# Mutating a minibinder against a C-methyltransferase domain-containing protein

The target is a bacterial C-methyltransferase domain-containing protein.

Target sequence: MNSFMESLRDVERKVDHLLKAQRIVIFGASSGGLQALEMLNNLNKSPSFFTDNDQGKWEKYVNGIRVVPPTELKVIDPDVIIIGSKVYEDEMMEQLSSYGLRDRAYSLDFLELLLMGKFLSRLFEKLR

Starting binder: MNRLTEYDLDKLLTMLDVVERTDDPEMKDFYITGTRELLEEAKKQGVDPRAVERVERKLEEVEN

Here is the predicted structure of the unmutated complex.
Amino acid sequence: MNSFMESLRDVERKVDHLLKAQRIVIFGASSGGLQALEMLNNLNKSPSFFTDNDQGKWEKYVNGIRVVPPTELKVIDPDVIIIGSKVYEDEMMEQLSSYGLRDRAYSLDFLELLLMGKFLSRLFEKLR
Amino acid sequence: MNRLTEYDLDKLLTMLDVVERTDDPEMKDFYITGTRELLEEAKKQGVDPRAVERVERKLEEVEN
């Protein structure tokens, strides 16, 4: 089996882990966060919360989902955190690292690539 | 053996738009490699050469 097919299986495993997640939080309650919400909806998943550093958004709702302070993340203990901003991705990742949660974070680009990996896998299955 | 279609190739164009925006070189290489393998199979199966050419042009753009 070549290394490409092993990489394809790794992508499938990561998608499966995302599908099993019970508590998903989207970090960023603006346009990038809405992209993340759409991608999760395509997987029949819904986030439990948004979180955002903007205090003006706390305890408000975006598409029916509550926005919580980031300091609550340690108590919430989410299985998966989606970074809802390309512009602030590095800062948001560092902030999550300070909470001990960086290893649960997915960037927007990485999430989108995981979804495309399932499409690619299905094409190869079609040939076999 | 199932055949690749022009629809499958058009979906690869959409995928490559995402790949182009990716900053992870290993992930980029993964999708580029998979696309090349599928293009070779599409040529063997006789899929419309114009559809194959569109994907090849996009792939070259992604590789920079």
């Amino acid at each position: 089996m070549n290394s490409f097919m092993e990489s394809l299986r790794d992508v499938e495993r990561k998608v499966d882990h995302l599908l099993k997640a019970q508590r998903i939080v989207i970090f960023g309650a603006s346009s990038g966060g809405l992209q993340a919400l759409e991608m999760l909806n395509n997987l029949n998943k819904s986030p439990s919360f948004f979180t955002d550093n903007d205090q003006g958004k706390w305890e408000k709702y975006v598409n029916g989902i509550r926005v919580v302070p980031p300091t609550e993340l340690k108590v919430i203990d989410p299985d998966v955190i989606i970074i809802g901003s390309k512009v602030y991705e590095d800062e948001m990742m560092e902030q999550l690292s300070s909470y001990g949660l960086r290893d649960r974070a997915y960037s927007l680009d990485f999430l989108e690539l995981l979804l495309m990996g399932k499409f690619l896998s299905r094409l190869f299955e079609k040939l076999r | 053996m199932n055949r690749l279609t022009e629809y499958d190739l058009d979906k690869l164009l959409t995928m490559l738009d995402v790949v182009e925006r990716t900053d992870d070189p290993e992930m980029k290489d993964f999708y580029i490699t998979g696309t090349r393998e599928l293009l070779e199979e599409a040529k063997k199966q006789g899929v419309d050469p114009r559809a194959v050419e569109r994907v090849e042009r996009k792939l070259e753009e992604v590789e920079n």

All structures and binding effects here are computed, not measured.

## 1. L4R/M15D

Binder L4, in the N-terminal loop, touches target L127, while M15 in helix 1 rests on target M116. Benchmarked against the parent sequence, this variant ranks about equally for predicted binding and is not kept. R4 approaches the like-charged target K126, and D15 still meets M116. Small shifts elsewhere may offset these unpromising pairings.

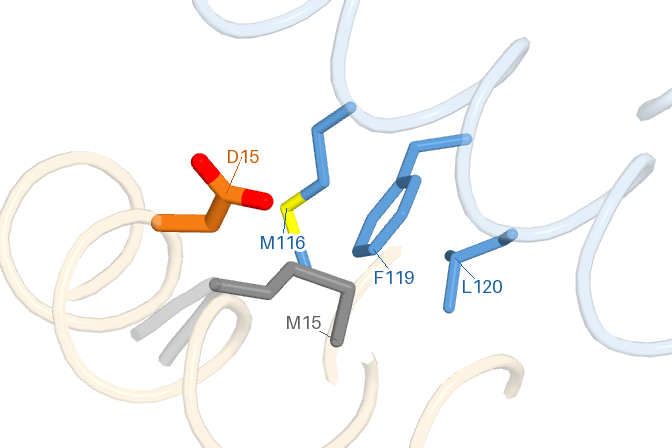
M15D near target M116, F119 and L120, with the old side chain gray, the new one orange and target residues blue. Throughout, dashed lines are the polar contacts of just the one model drawn; some don't hold up in repeat predictions, and the text doesn't count them.

## 2. L12N

In helix 1, L12 lies against target F119 and L123. The prediction is a regression from the parent sequence. No reliable bound arrangement emerges, plausibly because a polar amide suits this greasy patch poorly.

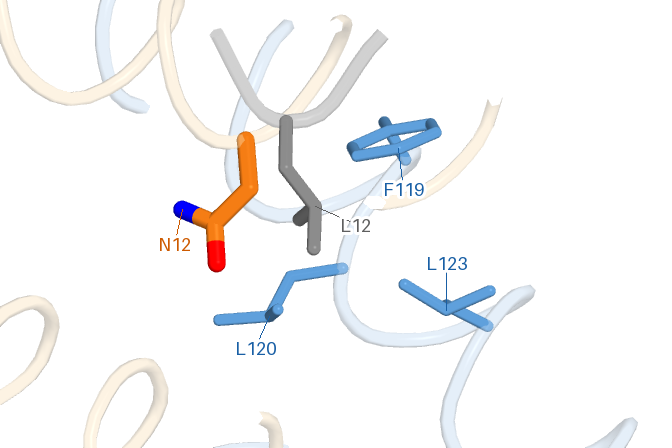
L12N beside target F119, L120 and L123.

## 3. L12F/M27F/L38I

L12 changes along with two helix 2 residues: M27, which touches target F110 and L113, and L38, which touches target L123 and F124. With these mutations, the binder is expected to bind less avidly. It cannot be placed with confidence, so no single substitution can be blamed, but staying hydrophobic is apparently not enough.

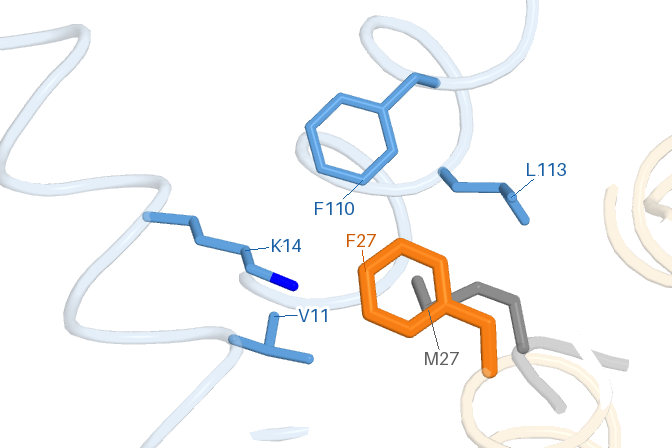
M27F among target V11, K14, F110 and L113.

## 4. F30V/G34A

On helix 2, F30 spans target F4, S7, L8, V11 and L120, while G34 only grazes target F4, L120 and F124. The variant shows a gain in predicted affinity and becomes the parent sequence. V30 retains only S7, but A34 now settles against all three of its hydrophobic neighbours. Redistributing bulk may seat the helix better, and alanine also favors helix formation.

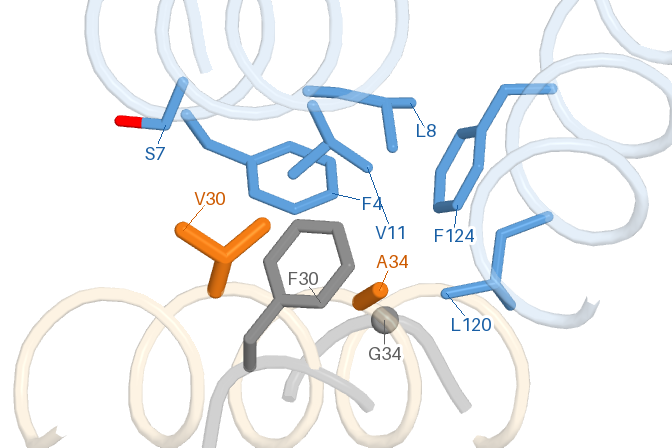
F30V/G34A facing target F4, S7, L120 and F124.

## 5. R21N/L38F/E41L

R21 in helix 1 forms a salt bridge with target D109. In helix 2, L38 meets target L123 and F124, and E41 meets target L127. With these mutations in place, modelled binding is far weaker than for the parent sequence. N21 loses the bridge, and L41 stays on L127. F38 adds target L120 and L127, but binder A34 and E37 lose F124, suggesting that the ring may crowd its neighbours.

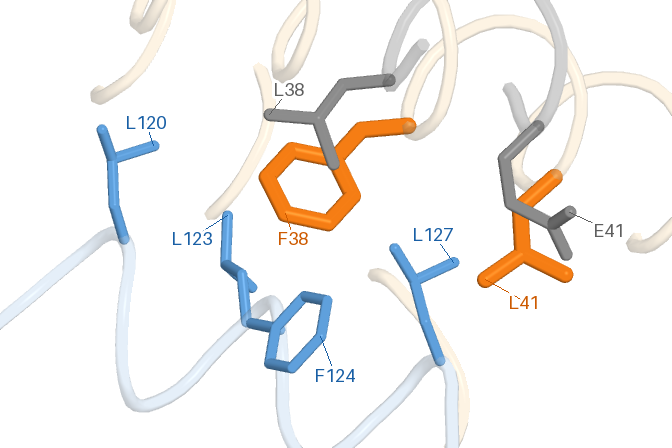
L38F/E41L beside target L120, L123, F124 and L127.

## 6. K11W/L38F

Here L38F accompanies a mutation of helix 1 K11, which leans on target F119. Against the parent sequence, the variant ranks lower for predicted binding. W11 spreads over target M116, F119, L120 and L123, and F38 again widens its reach. These richer contacts do not explain the decline.

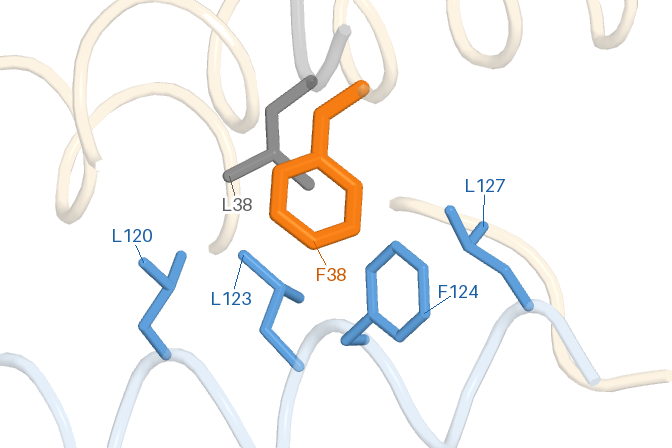
L38F with target L120, L123, F124 and L127.

## 7. D8N/L38F

Binder D8, in helix 1, shares target L123 with L38. The computed result is a large regression from the parent sequence, with no dependable placement of the binder. All three variants containing F38 fare worse, which casts suspicion on the ring without isolating it.

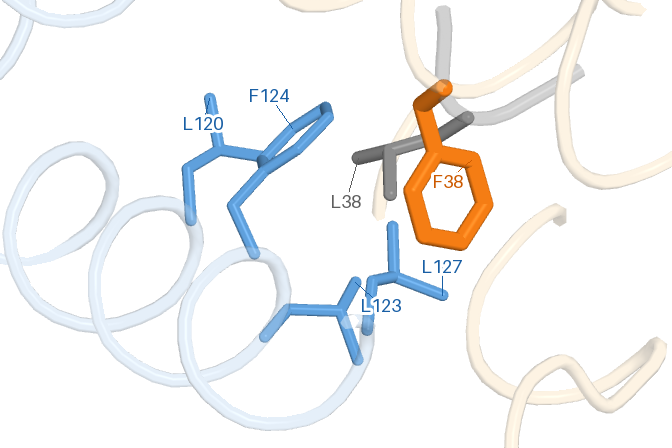
L38F near target L120, L123, F124 and L127.

## 8. L4I/Y31F

Loop residue L4 now just brushes target L123. Y31, in helix 2, contacts target L113, M116, G117 and L120 and hydrogen-bonds to the backbone of L113 and G117. With L4I/Y31F, the binder is predicted to hold the target less avidly. I4 remains marginal, while F31 preserves the packing but cannot make the hydrogen bonds. The missing hydroxyl is the likelier cause.

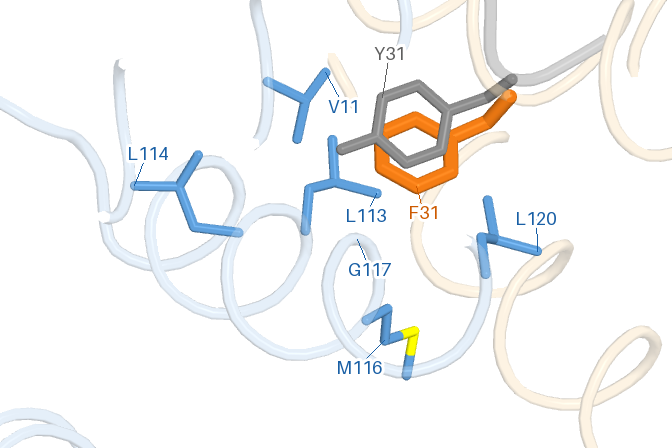
Y31F against target L113, M116, G117 and L120.

## 9. N2Q/E26S/D29F

The binder's loop residue N2 touches target K126, whereas E26 and D29 in helix 2 have no lasting partners. The variant brings a gain in computed affinity, and all three mutations are carried forward. Q2 makes a backbone-to-backbone hydrogen bond with K126. S26 touches target S7 and hydrogen-bonds to target D10, and F29 covers target S3, F4 and S7. These contacts may all help, as may removing negative charge near D10.

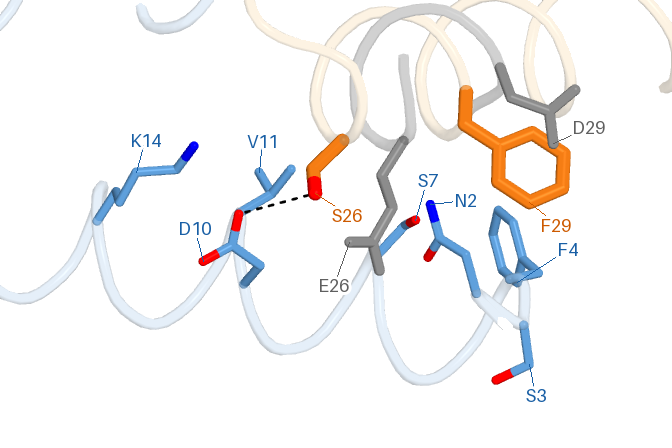
E26S/D29F alongside target S3, F4, S7 and D10.

## 10. D24K/E37A

D24, in the loop between the helices, pairs with target K14 despite lying near target D10. Helix 2 E37 rests on target F124. With D24K/E37A in place, predicted binding is far weaker than for the parent sequence. A37 keeps F124, and K24 touches target F110, but the salt bridge is gone. That loss is a plausible cause, although shortening E37 may contribute.

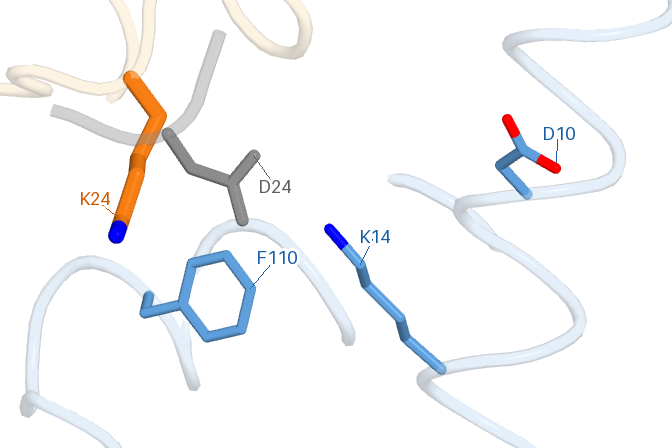
D24K near target D10, K14 and F110.

## 11. F29Q

Helix 2 F29 lies across target S3, F4 and S7. Benchmarked against the parent sequence, F29Q ranks about equally for modelled binding, so F29 stays. Glutamine still reaches F4 and S7, suggesting that an aromatic ring is dispensable here.

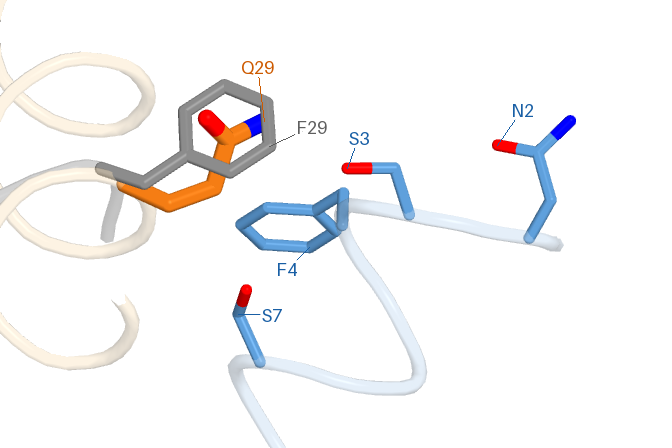
F29Q beside target S3, F4 and S7.

## 12. Q2N/T22S/S26E

Binder Q2 and S26 hydrogen-bond to target K126 and D10, respectively, and T22 in the connecting loop touches target L113. The prediction is a steep regression from the parent sequence. Binder N2 and S22 make only glancing contact, and E26 puts a carboxylate near D10. Lost hydrogen bonds, looser packing and repulsion could each contribute.

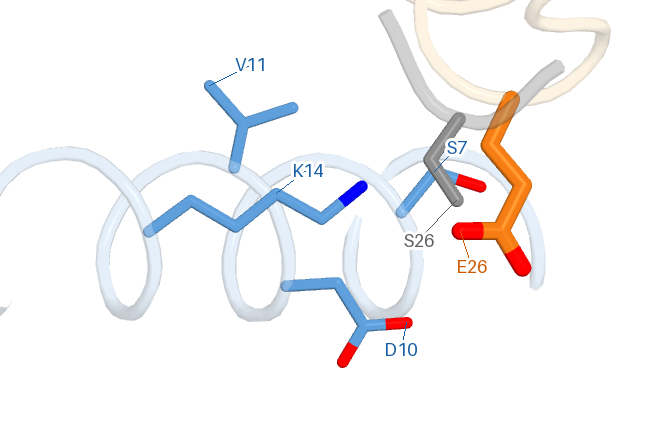
S26E among target S7, D10, V11 and K14.

## 13. D23K/E41A

Loop residue D23 has no consistent target contact, and helix 2 E41 touches target L127. With D23K/E41A, the binder is expected to bind more avidly, and this becomes the parent sequence. K23 forms a salt bridge with target D90, while A41 maintains the L127 contact. The new charge pair is the most visible explanation, though neither mutation is tested alone.

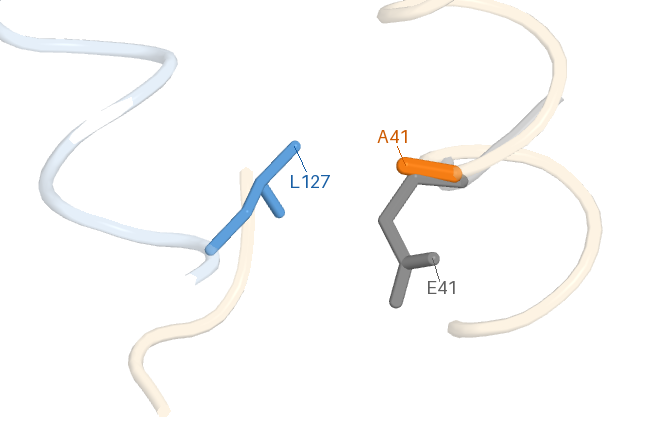
E41A next to target L127.

## 14. D8E/S26E

Helix 1 D8 touches target L123 and pairs with target K126, while helix 2 S26 hydrogen-bonds to target D10. The variant shows a loss in predicted affinity. E8 preserves the salt bridge, but binder Q2 lets go of K126. E26 gains a hydrogen bond to target N2 yet again sits close to D10, so repulsion is a recurring suspect.

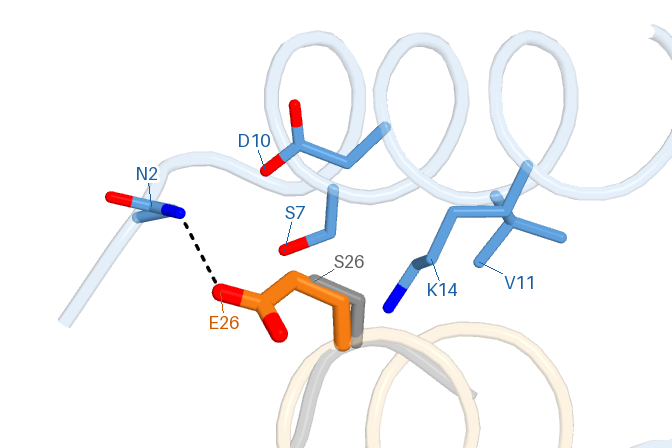
S26E with target N2, S7 and D10.

## 15. F29M/Y31V

In helix 2, F29 covers target S3, F4 and S7, while Y31 touches target L113 and L120 and bonds to the L113 backbone. With both replaced, computed binding is far weaker than for the parent sequence. M29 retains F4 and S7, but V31 makes no persistent contact. Since position 29 tolerates glutamine, losing the tyrosine probably matters most.

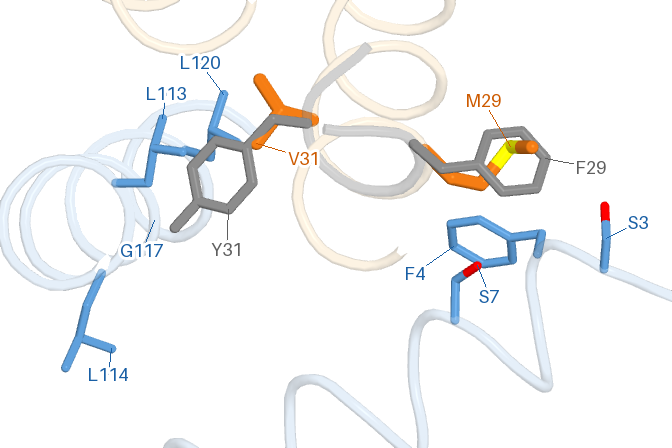
F29M/Y31V facing target F4, S7, L113 and L120.

## 16. T22V

T22, in the connecting loop, rests on target L113. Compared with the parent sequence, T22V ranks higher for predicted binding and is kept. V22 touches target D109 as well as L113, and binder V19 and D24 pick up target L113 and F110, respectively. Exchanging a hydroxyl for a methyl preserves the branched shape and probably suits this partly hydrophobic surface better.

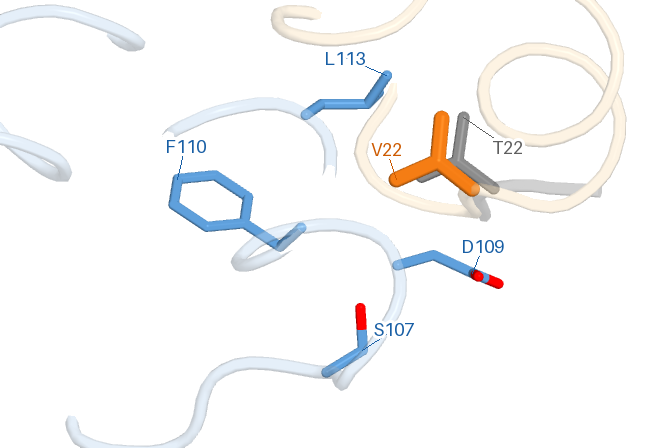
T22V beside target D109, F110 and L113.

## What this target wants from a binder

The best design carries N2Q/T22V/D23K/E26S/D29F/F30V/G34A/E41A. It ranks far above the start for predicted binding, and its interface is modelled with confidence.

Final binder: MQRLTEYDLDKLLTMLDVVERVKDPSMKFVYITATRELLEAAKKQGVDPRAVERVERKLEEVEN

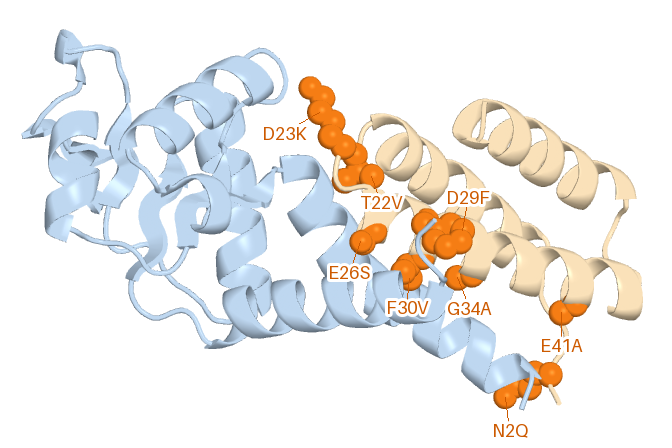
The final complex, with the target pale blue, the binder pale orange and side chains that differ from the start as orange spheres.

The predictions favor nonpolar side chains of moderate size along the target's hydrophobic face: binder L12 on target F119 and L123, V22 on L113, M27 on F110 and L113, and L38 on L123 and F124. They prefer the V30/A34 pair to F30/G34. At binder position 31 they favor tyrosine, whose ring packs while its hydroxyl reaches the target backbone.

Around this core, the favored designs match charges, with binder D8, R21, K23 and D24 pairing with target K126, D109, D90 and K14, respectively. They also place a small hydrogen-bond donor, S26, beside target D10, and keep binder Q2 against K126. Position 29 accepts either phenylalanine or glutamine.

The predictions argue directly against asparagine at binder position 12. From combined mutations, they also discourage an acid at 26, lysine at 24, phenylalanine at 38 and replacement of Y31. A larger side chain that touches more of the target does not necessarily improve predicted binding.